Engineer: The target is a PaaI family thioesterase from Acidocella sp.

Target sequence: MNEADFAALRGAILALPYVRMLGFDITREDGDLRGQLPFAERLIGNPLVPALHGGVVAALLHFTAAAQVMREARMARLPRVFTCTIEYLASPDLRDSYASASIVTRTRRFANVRVSAWQPHSGKTIAAATMQFLTGQMD

Starting binder sequence: DDDDELRLAILYEELDKTDFKVDDGDTLRVDVIFDDDGFIDVRVTLISNDDDDDEKVIEEFTIEVFREN

Modelled complex:
């Protein structure tokens, strides 16, 4: 993926106000895409039991998976999702989180994606998901 | 069209307002059950693994996401 294609993909995702409010970003790591979610206090769900909100973790997984589909299927826009299954594996700390996704199966119209999120400071994998996207016709 | 990107952003914004609580081992299922020009319905299901190895639905709700100008 060249610089212009990556900039366009990143720009499409970051055009969404919710994505910017999260502080979510996409970077390239070793020829692959990585989701980034820097910690911010607004991401805490319950201040009495401080942890990242489960919906915020879900969003990190989703936008990372969607970005991977956009790259692999050469899509200019975020793909439609029609199902996600997210497993919450460990309680997230109040630290930066990252995610990466891989395409498990592609057909002409669908992509099945596995995505996981982790926190490097502790080595925790905090959540993992399988997601199904509508991609139209893919090669 | 561009509506799908906005609908997804609104979905997560609405989900963040929900006071659902997850424990380790819980599963969140998100299914798009209706998608039309004006709105999208999303079913969100929280599932726990109990001690009997049976999956139990703890909570289920629907989020309606409307396109607004």
């Amino acid at each position: 993926m060249n610089e212009a294609d990556f900039a366009a993909l990143r720009g499409a995702i970051l055009a969404l106000p919710y994505v910017r409010m999260l502080g979510f970003d996409i970077t390239r790591e070793d020829g692959d895409l990585r989701g980034q979610l820097p910690f911010a206090e607004r991401l805490i769900g319950n201040p009495l039991v401080p942890a990242l909100h489960g919906g915020v973790v879900a969003a990190l997984l989703h936008f990372t998976a969607a970005a991977q589909v956009m790259r692999e299927a050469r899509m200019a826009r975020l793909p439609r999702v029609f199902t996600c299954t997210i497993e919450y594996l460990a309680s997230p700390d109040l630290r930066d989180s990252y995610a990466s996704a891989s395409i498990v199966t592609r057909t002409r119209r669908f992509a099945n994606v596995r995505v996981s999120a982790w926190q490097p400071h502790s080595g925790k994998t905090i959540a993992a998901a399988t997601m199904q996207f509508l991609t139209g016709q893919m090669d | 069209d561009d509506d799908d990107e906005l609908r997804l952003a609104i979905l997560y914004e609405e989900l963040d307002k929900t006071d659902f609580k997850v424990d380790d081992g819980d599963t969140l299922r998100v299914d798009v059950i209706f998608d039309d020009d004006g709105f999208i319905d999303v079913r969100v299901t929280l599932i726990s693994n109990d001690d009997d190895d049976d999956e139990k639905v703890i909570e289920e709700f629907t989020i309606e996401v409307f396109r607004e100008n």

Analyst: All structures and outcomes here come from a predictive model, with no binding measurements behind them.

Engineer: What happens with Y12T+R29Q in the binder?

Analyst: Predicted affinity falls. In the parent sequence, Y12 on the first helix lies against target Y18, A58, A59, H62 and F63 and hydrogen-bonds to H62, while R29 on the first strand rests on target T85. The candidate cannot be placed reliably. Threonine is probably too small for that largely hydrophobic patch, though either change could be responsible.

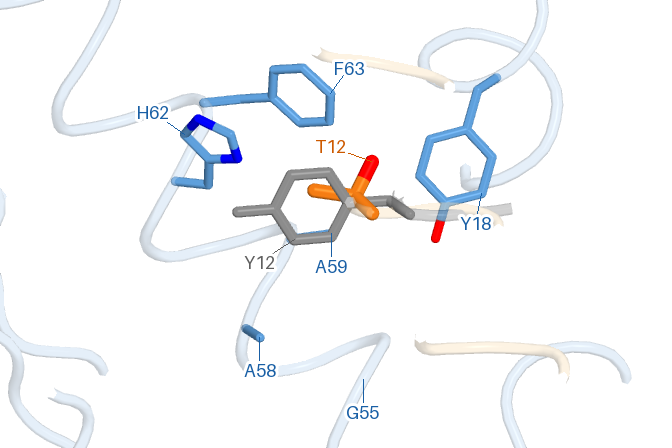
Y12T beside target Y18, H62 and F63, with the old side chain gray, the new one orange and target residues blue. Throughout, dashed lines are the polar contacts of just the one model drawn; the text follows the consensus of the predictions, so the two can differ.

Engineer: And D4E, near the start of that helix?

Analyst: Predicted affinity is essentially unchanged. Glutamate keeps the packing and salt bridge that aspartate makes with target R80, so either acid seems to serve. The parent sequence stays.

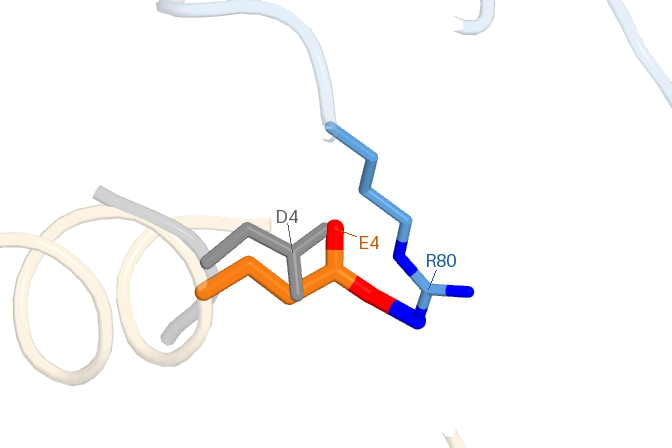
D4E beside target R80.

Engineer: What about L15R, farther along the helix?

Analyst: It is predicted to destabilize the complex severely. Binder L15 sits against target G55, whereas the arginine candidate has no dependable placement. Glycine lets a helix approach closely, likely leaving little room for a long, charged side chain.

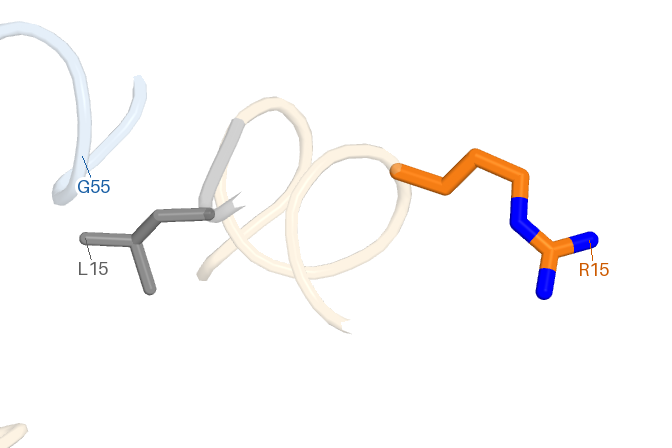
L15R laid onto the parent pose, near target G55.

Engineer: How does D53N fare?

Analyst: The candidate is predicted to bind more tightly and becomes the parent sequence. Binder position 53, on the third strand, has no lasting target contact as either residue, and binder F20 loses its touch on target G55. The contacts don't explain the gain, though removing a charge from such an acidic binder might help.

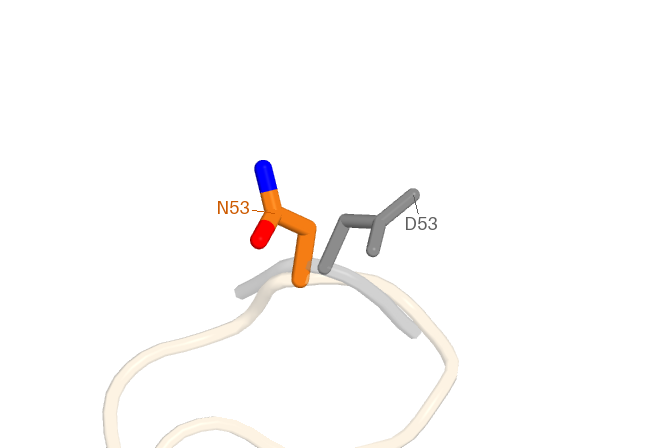
D53N, with no target residue close enough to draw.

Engineer: What does L28A do on the first strand?

Analyst: It is predicted to destabilize the complex. Binder L28 pairs backbone to backbone with target I86 and packs against I86 and Y88. With alanine the strand slides: A28 pairs with and touches Y88, while binder V30 takes over I86. Binder E5 also loses target R77 and L78. A methyl group probably covers this hydrophobic surface too poorly, so leucine stays.

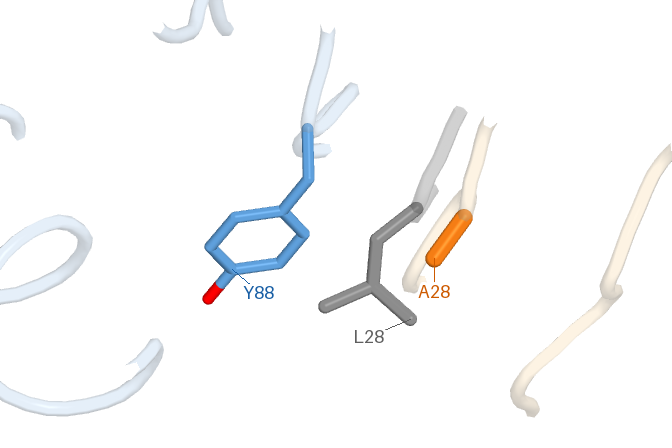
L28A near target Y88, with the old binder laid onto the new pose.

Engineer: Suppose we combine L15A+D24Y+F34M.

Analyst: Predicted affinity drops sharply. In the parent sequence, L15 meets target G55, loop residue D24 touches target L89 and A90 and hydrogen-bonds to the S91 backbone, and F34 has no persistent contact. No reliable pose emerges. Lost packing or a lost polar anchor could explain it, but the changes aren't separated.

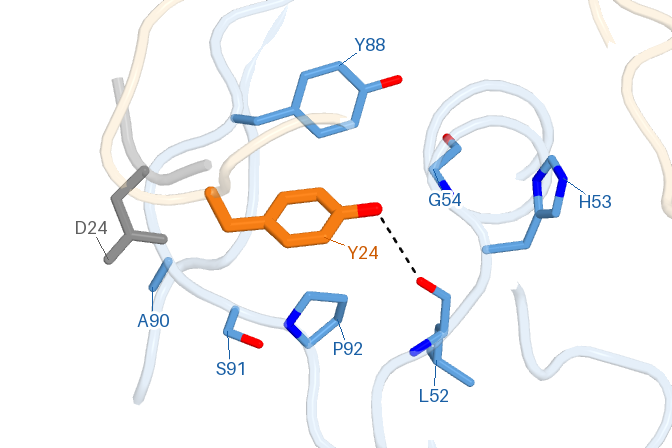
D24Y near target Y88, A90 and S91.

Engineer: And L28K+R29F+D31T, all on the first strand?

Analyst: Binding is predicted to be far weaker. Beforehand, binder L28 packs against target I86 and Y88, R29 only grazes target T83 to T85, and D31 hydrogen-bonds to target T83. Afterwards the model cannot settle on an arrangement. Lysine on a hydrophobic surface is one suspect among these changes.

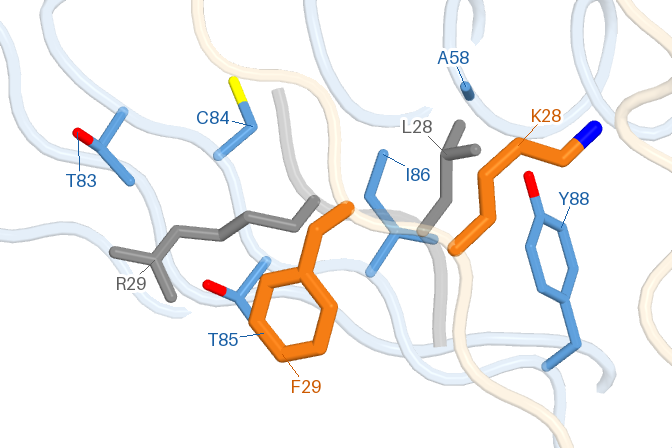
L28K+R29F laid onto the parent pose, near target T85, I86 and Y88.

Engineer: What comes of Y12F+E13Q?

Analyst: Predicted affinity rises, and this becomes the parent sequence. Binder F12 gives up the hydrogen bond to target H62 but keeps the ring's packing and adds G55. Q13 loses the contact E13 had with target Y18. The pose shifts, bringing binder D16 to target H53 and G55 and binder F20 to target Y88, with the strand now pairing L28 with Y88. The hydroxyl appears dispensable, but neither change can take the credit alone.

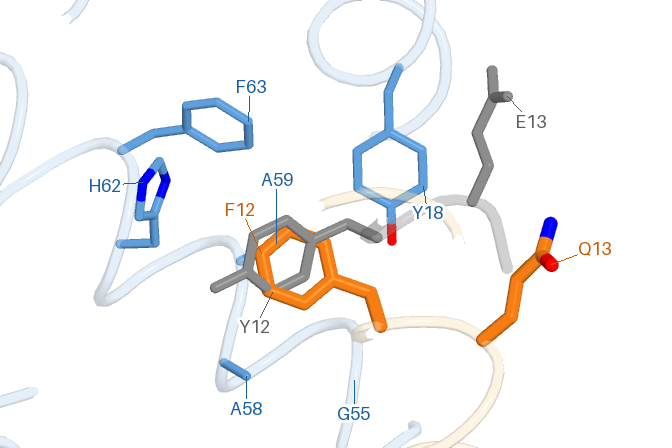
Y12F+E13Q near target Y18, G55, H62 and F63.

Engineer: Where does A9V+V32T leave us?

Analyst: With much lower predicted affinity. Binder A9, on the helix, makes no consistent contact, while strand residue V32 pairs with and packs against target C84. The candidate's placement is uncertain. Threonine may put a hydroxyl where a nonpolar group fits, or valine may disturb the helix.

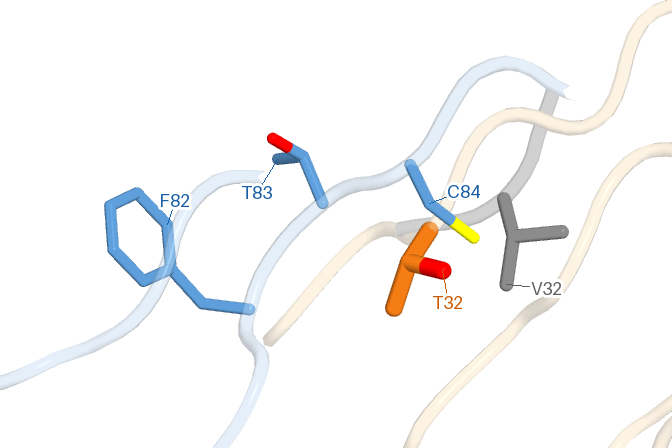
V32T laid onto the parent pose, near target F82, T83 and C84.

Engineer: What about V30Y alone?

Analyst: It is predicted to destabilize the complex greatly. Binder V30 pairs with target I86 and packs against Y88. Tyrosine pairs with C84 instead, touches V81 and hydrogen-bonds to H62. In this shifted pose, binder D16 loses target H53 and G55, and F20 loses Y88. The ring seems too bulky for valine's place, and its new contacts evidently don't compensate.

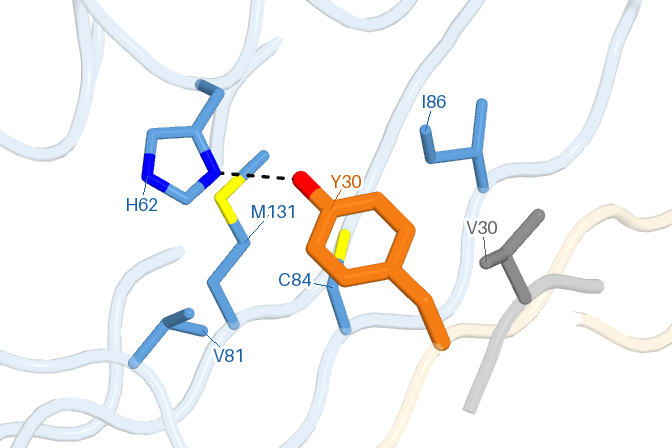
V30Y near target H62, V81 and C84, with the old binder laid onto the new pose.

Engineer: How about F20Y+D31L?

Analyst: This candidate is predicted to bind much more weakly. In the parent sequence, loop residue F20 nestles against target G54 and Y88, and D31 hydrogen-bonds to target T85. The model finds no trustworthy pose for the pair. Leucine cannot make that side-chain bond, and the added hydroxyl may crowd the loop's site, so either could matter.

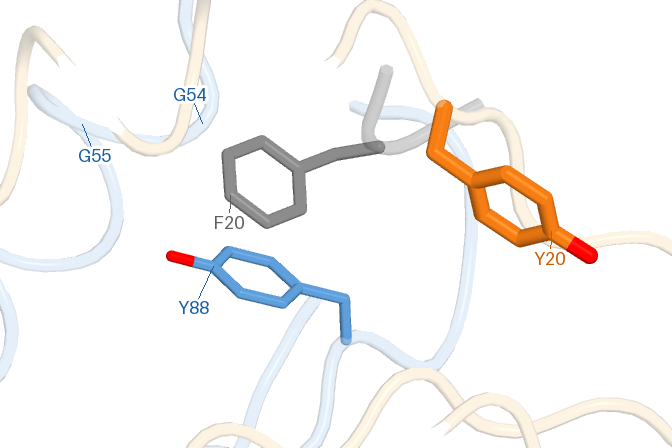
F20Y near target G54, G55 and Y88.

Engineer: What does L28Y give?

Analyst: Predicted affinity holds about level. Like leucine, tyrosine pairs with and packs against target Y88, although binder T27 loses target E87. This position apparently has room for a ring, but the parent sequence stays.

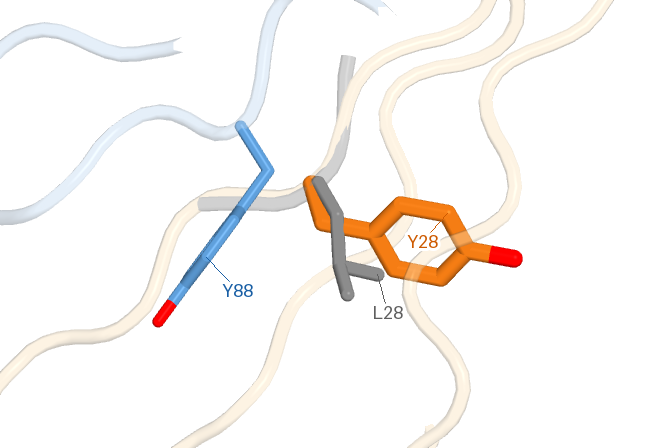
L28Y beside target Y88.

Engineer: And R7Y+F12Q+L15I on the helix?

Analyst: Predicted affinity falls steeply. Replacing binder R7 removes a like charge near target R80, but Y7 only brushes target H62 and C84, and binder D4 loses its R80 salt bridge. I15 touches target G54, where leucine skimmed the surface around G55. Of F12's broad patch, Q12 keeps only G55. Losing the ring is a likely cause, though not an isolated one.

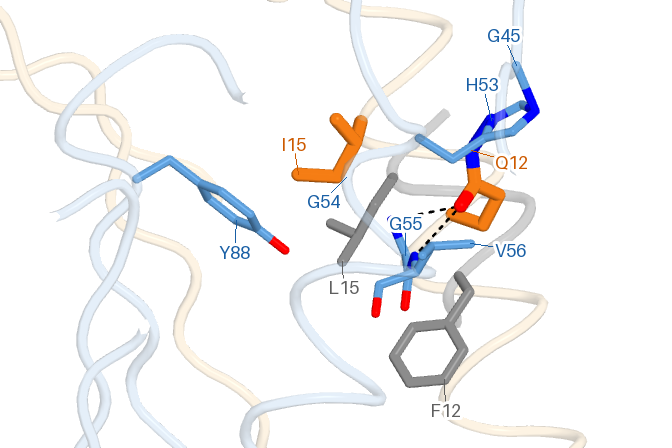
F12Q+L15I near target H53, G54 and G55, with the old binder laid onto the new pose.

Engineer: What happens with F12V+D26N+L28Y?

Analyst: The complex is predicted to be strongly destabilized. Binder V12 reaches only target G55, abandoning Y18, A58, A59, H62 and F63. Loop position 26 remains marginal beside target Y88 and L89, and Y28 keeps its Y88 contacts. A new salt bridge from binder R29 to target E87 is no rescue. Since L28Y alone is neutral, F12V is the likeliest cause, suggesting this site needs size as well as hydrophobicity.

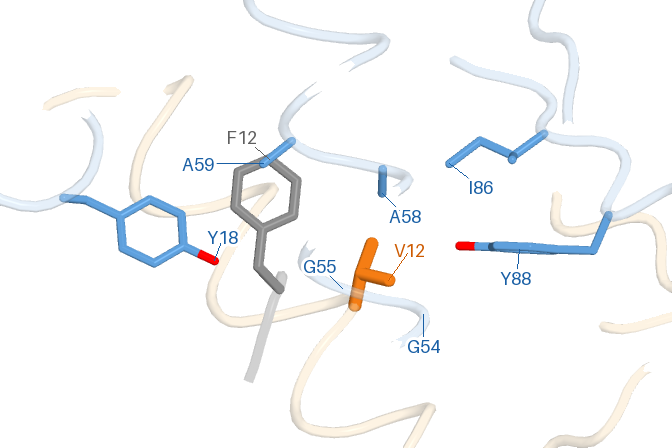
F12V near target Y18, G55, A58 and A59.

Engineer: What is the effect of L8G?

Analyst: Much weaker binding is predicted. Binder L8 leans on target H62, and glycine loses that contact, although binder A9 picks up target Y18. Glycine also favors helices poorly, so both packing and helix stability may suffer.

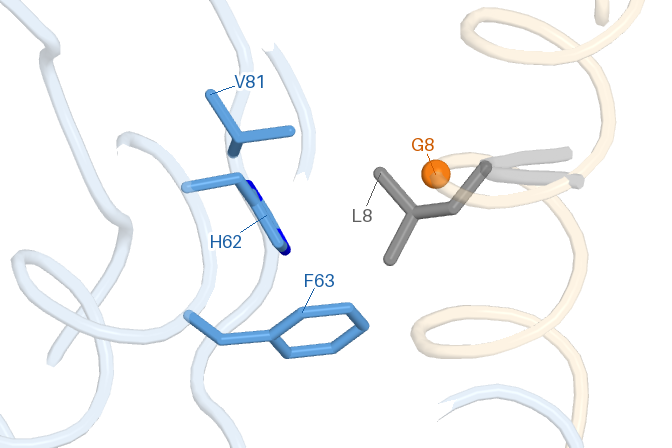
L8G near target H62, F63 and V81.

Engineer: And F20D in the loop?

Analyst: It brings a large fall in predicted affinity. Aspartate trades the ring's packing on target G54 and Y88 for a hydrogen bond to target N46, and binder F12 loses target F63. The polar bond seems a poor substitute for nonpolar coverage.

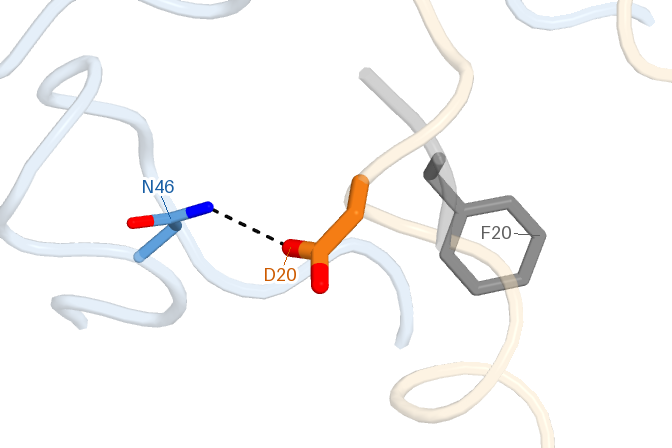
F20D near target N46, with the old binder laid onto the new pose.

Engineer: What about D4E+L11Y+D16N?

Analyst: Together they are predicted to stabilize the complex, giving a new parent sequence. Binder E4 keeps the salt bridge to target R80 and adds L78 packing and a hydrogen bond to the V81 backbone. Y11 lightly touches target C84 and I86, where leucine had no regular contact. N16 retains aspartate's contacts with target H53 and G55 and adds hydrogen bonds involving H53 and the V56 backbone. An amide can both donate and accept, which may suit this site. D4E was neutral in an earlier background, but the credit here cannot be divided.

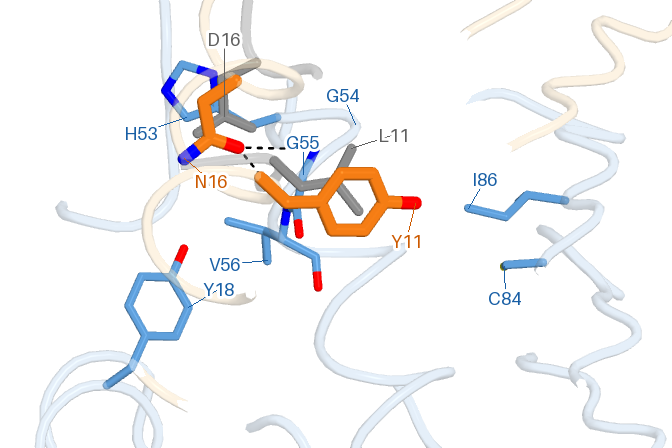
D16N+L11Y near target H53, G55, V56, C84 and I86.

Engineer: How does K21R+V32T fare?

Analyst: Predicted affinity falls a long way. Binder K21, in the loop, has no stable target contact, whereas V32 pairs with and packs against target C84. The candidate cannot be positioned with confidence. Both candidates containing V32T lose heavily, which implicates the polar threonine, although it never appears alone.

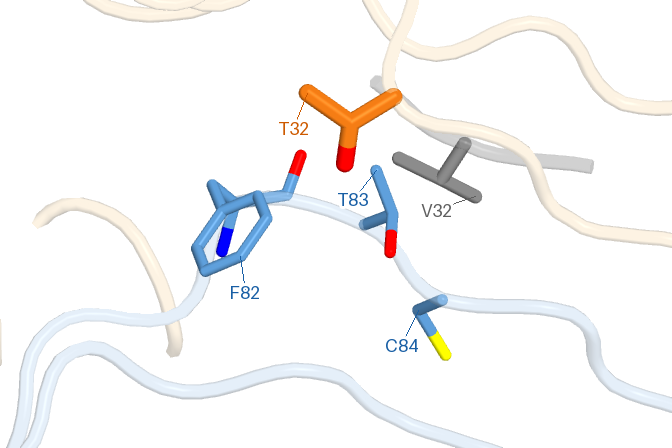
V32T laid onto the parent pose, beside target F82, T83 and C84.

Engineer: Which design is best overall?

Analyst: The one carrying D4E+L11Y+Y12F+E13Q+D16N+D53N. It is predicted to bind far more tightly than the start, with a confidently modelled interface.

Final binder sequence: DDDEELRLAIYFQELNKTDFKVDDGDTLRVDVIFDDDGFIDVRVTLISNDDDNDEKVIEEFTIEVFREN

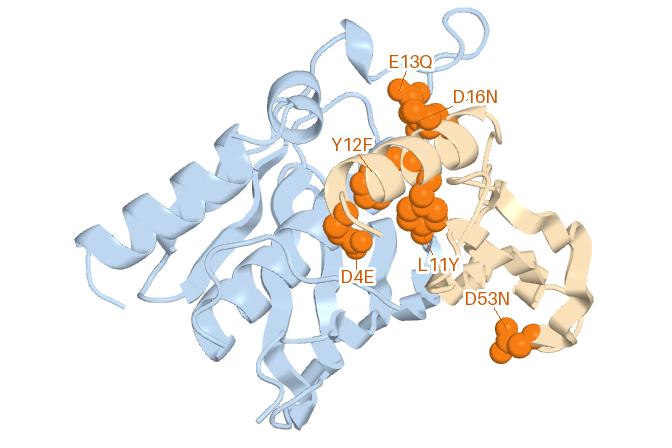
The whole final complex, with the target pale blue, the binder pale orange and side chains that differ from the start as orange spheres.

Engineer: So what does this target want from a binder?

Analyst: The predictions favor a helix over the target's helical patch and a strand paired with target F82, C84, I86 and Y88. On the binder helix, they favor an aromatic ring at 12, against target Y18, A58, A59, H62 and F63, with leucines at 8 and 15. An acid at 4 meets target R80, and asparagine at 16 suits the backbone around target H53 to V56.

In the binder's loop and strand, they favor phenylalanine at 20 and leucine or tyrosine at 28, both against target Y88, and valines at 30 and 32. Aspartate at 31 supplies a hydrogen bond to target T85.

They disfavor glycine at 8, charge at 15 or 20, alanine at 28 and a bulky ring at 30. Smaller or polar replacements for the ring at 12 and threonine at 32 also look costly, though that evidence comes from combined changes. Here, a new hydrogen bond does not appear to repay the loss of well-fitted hydrophobic packing.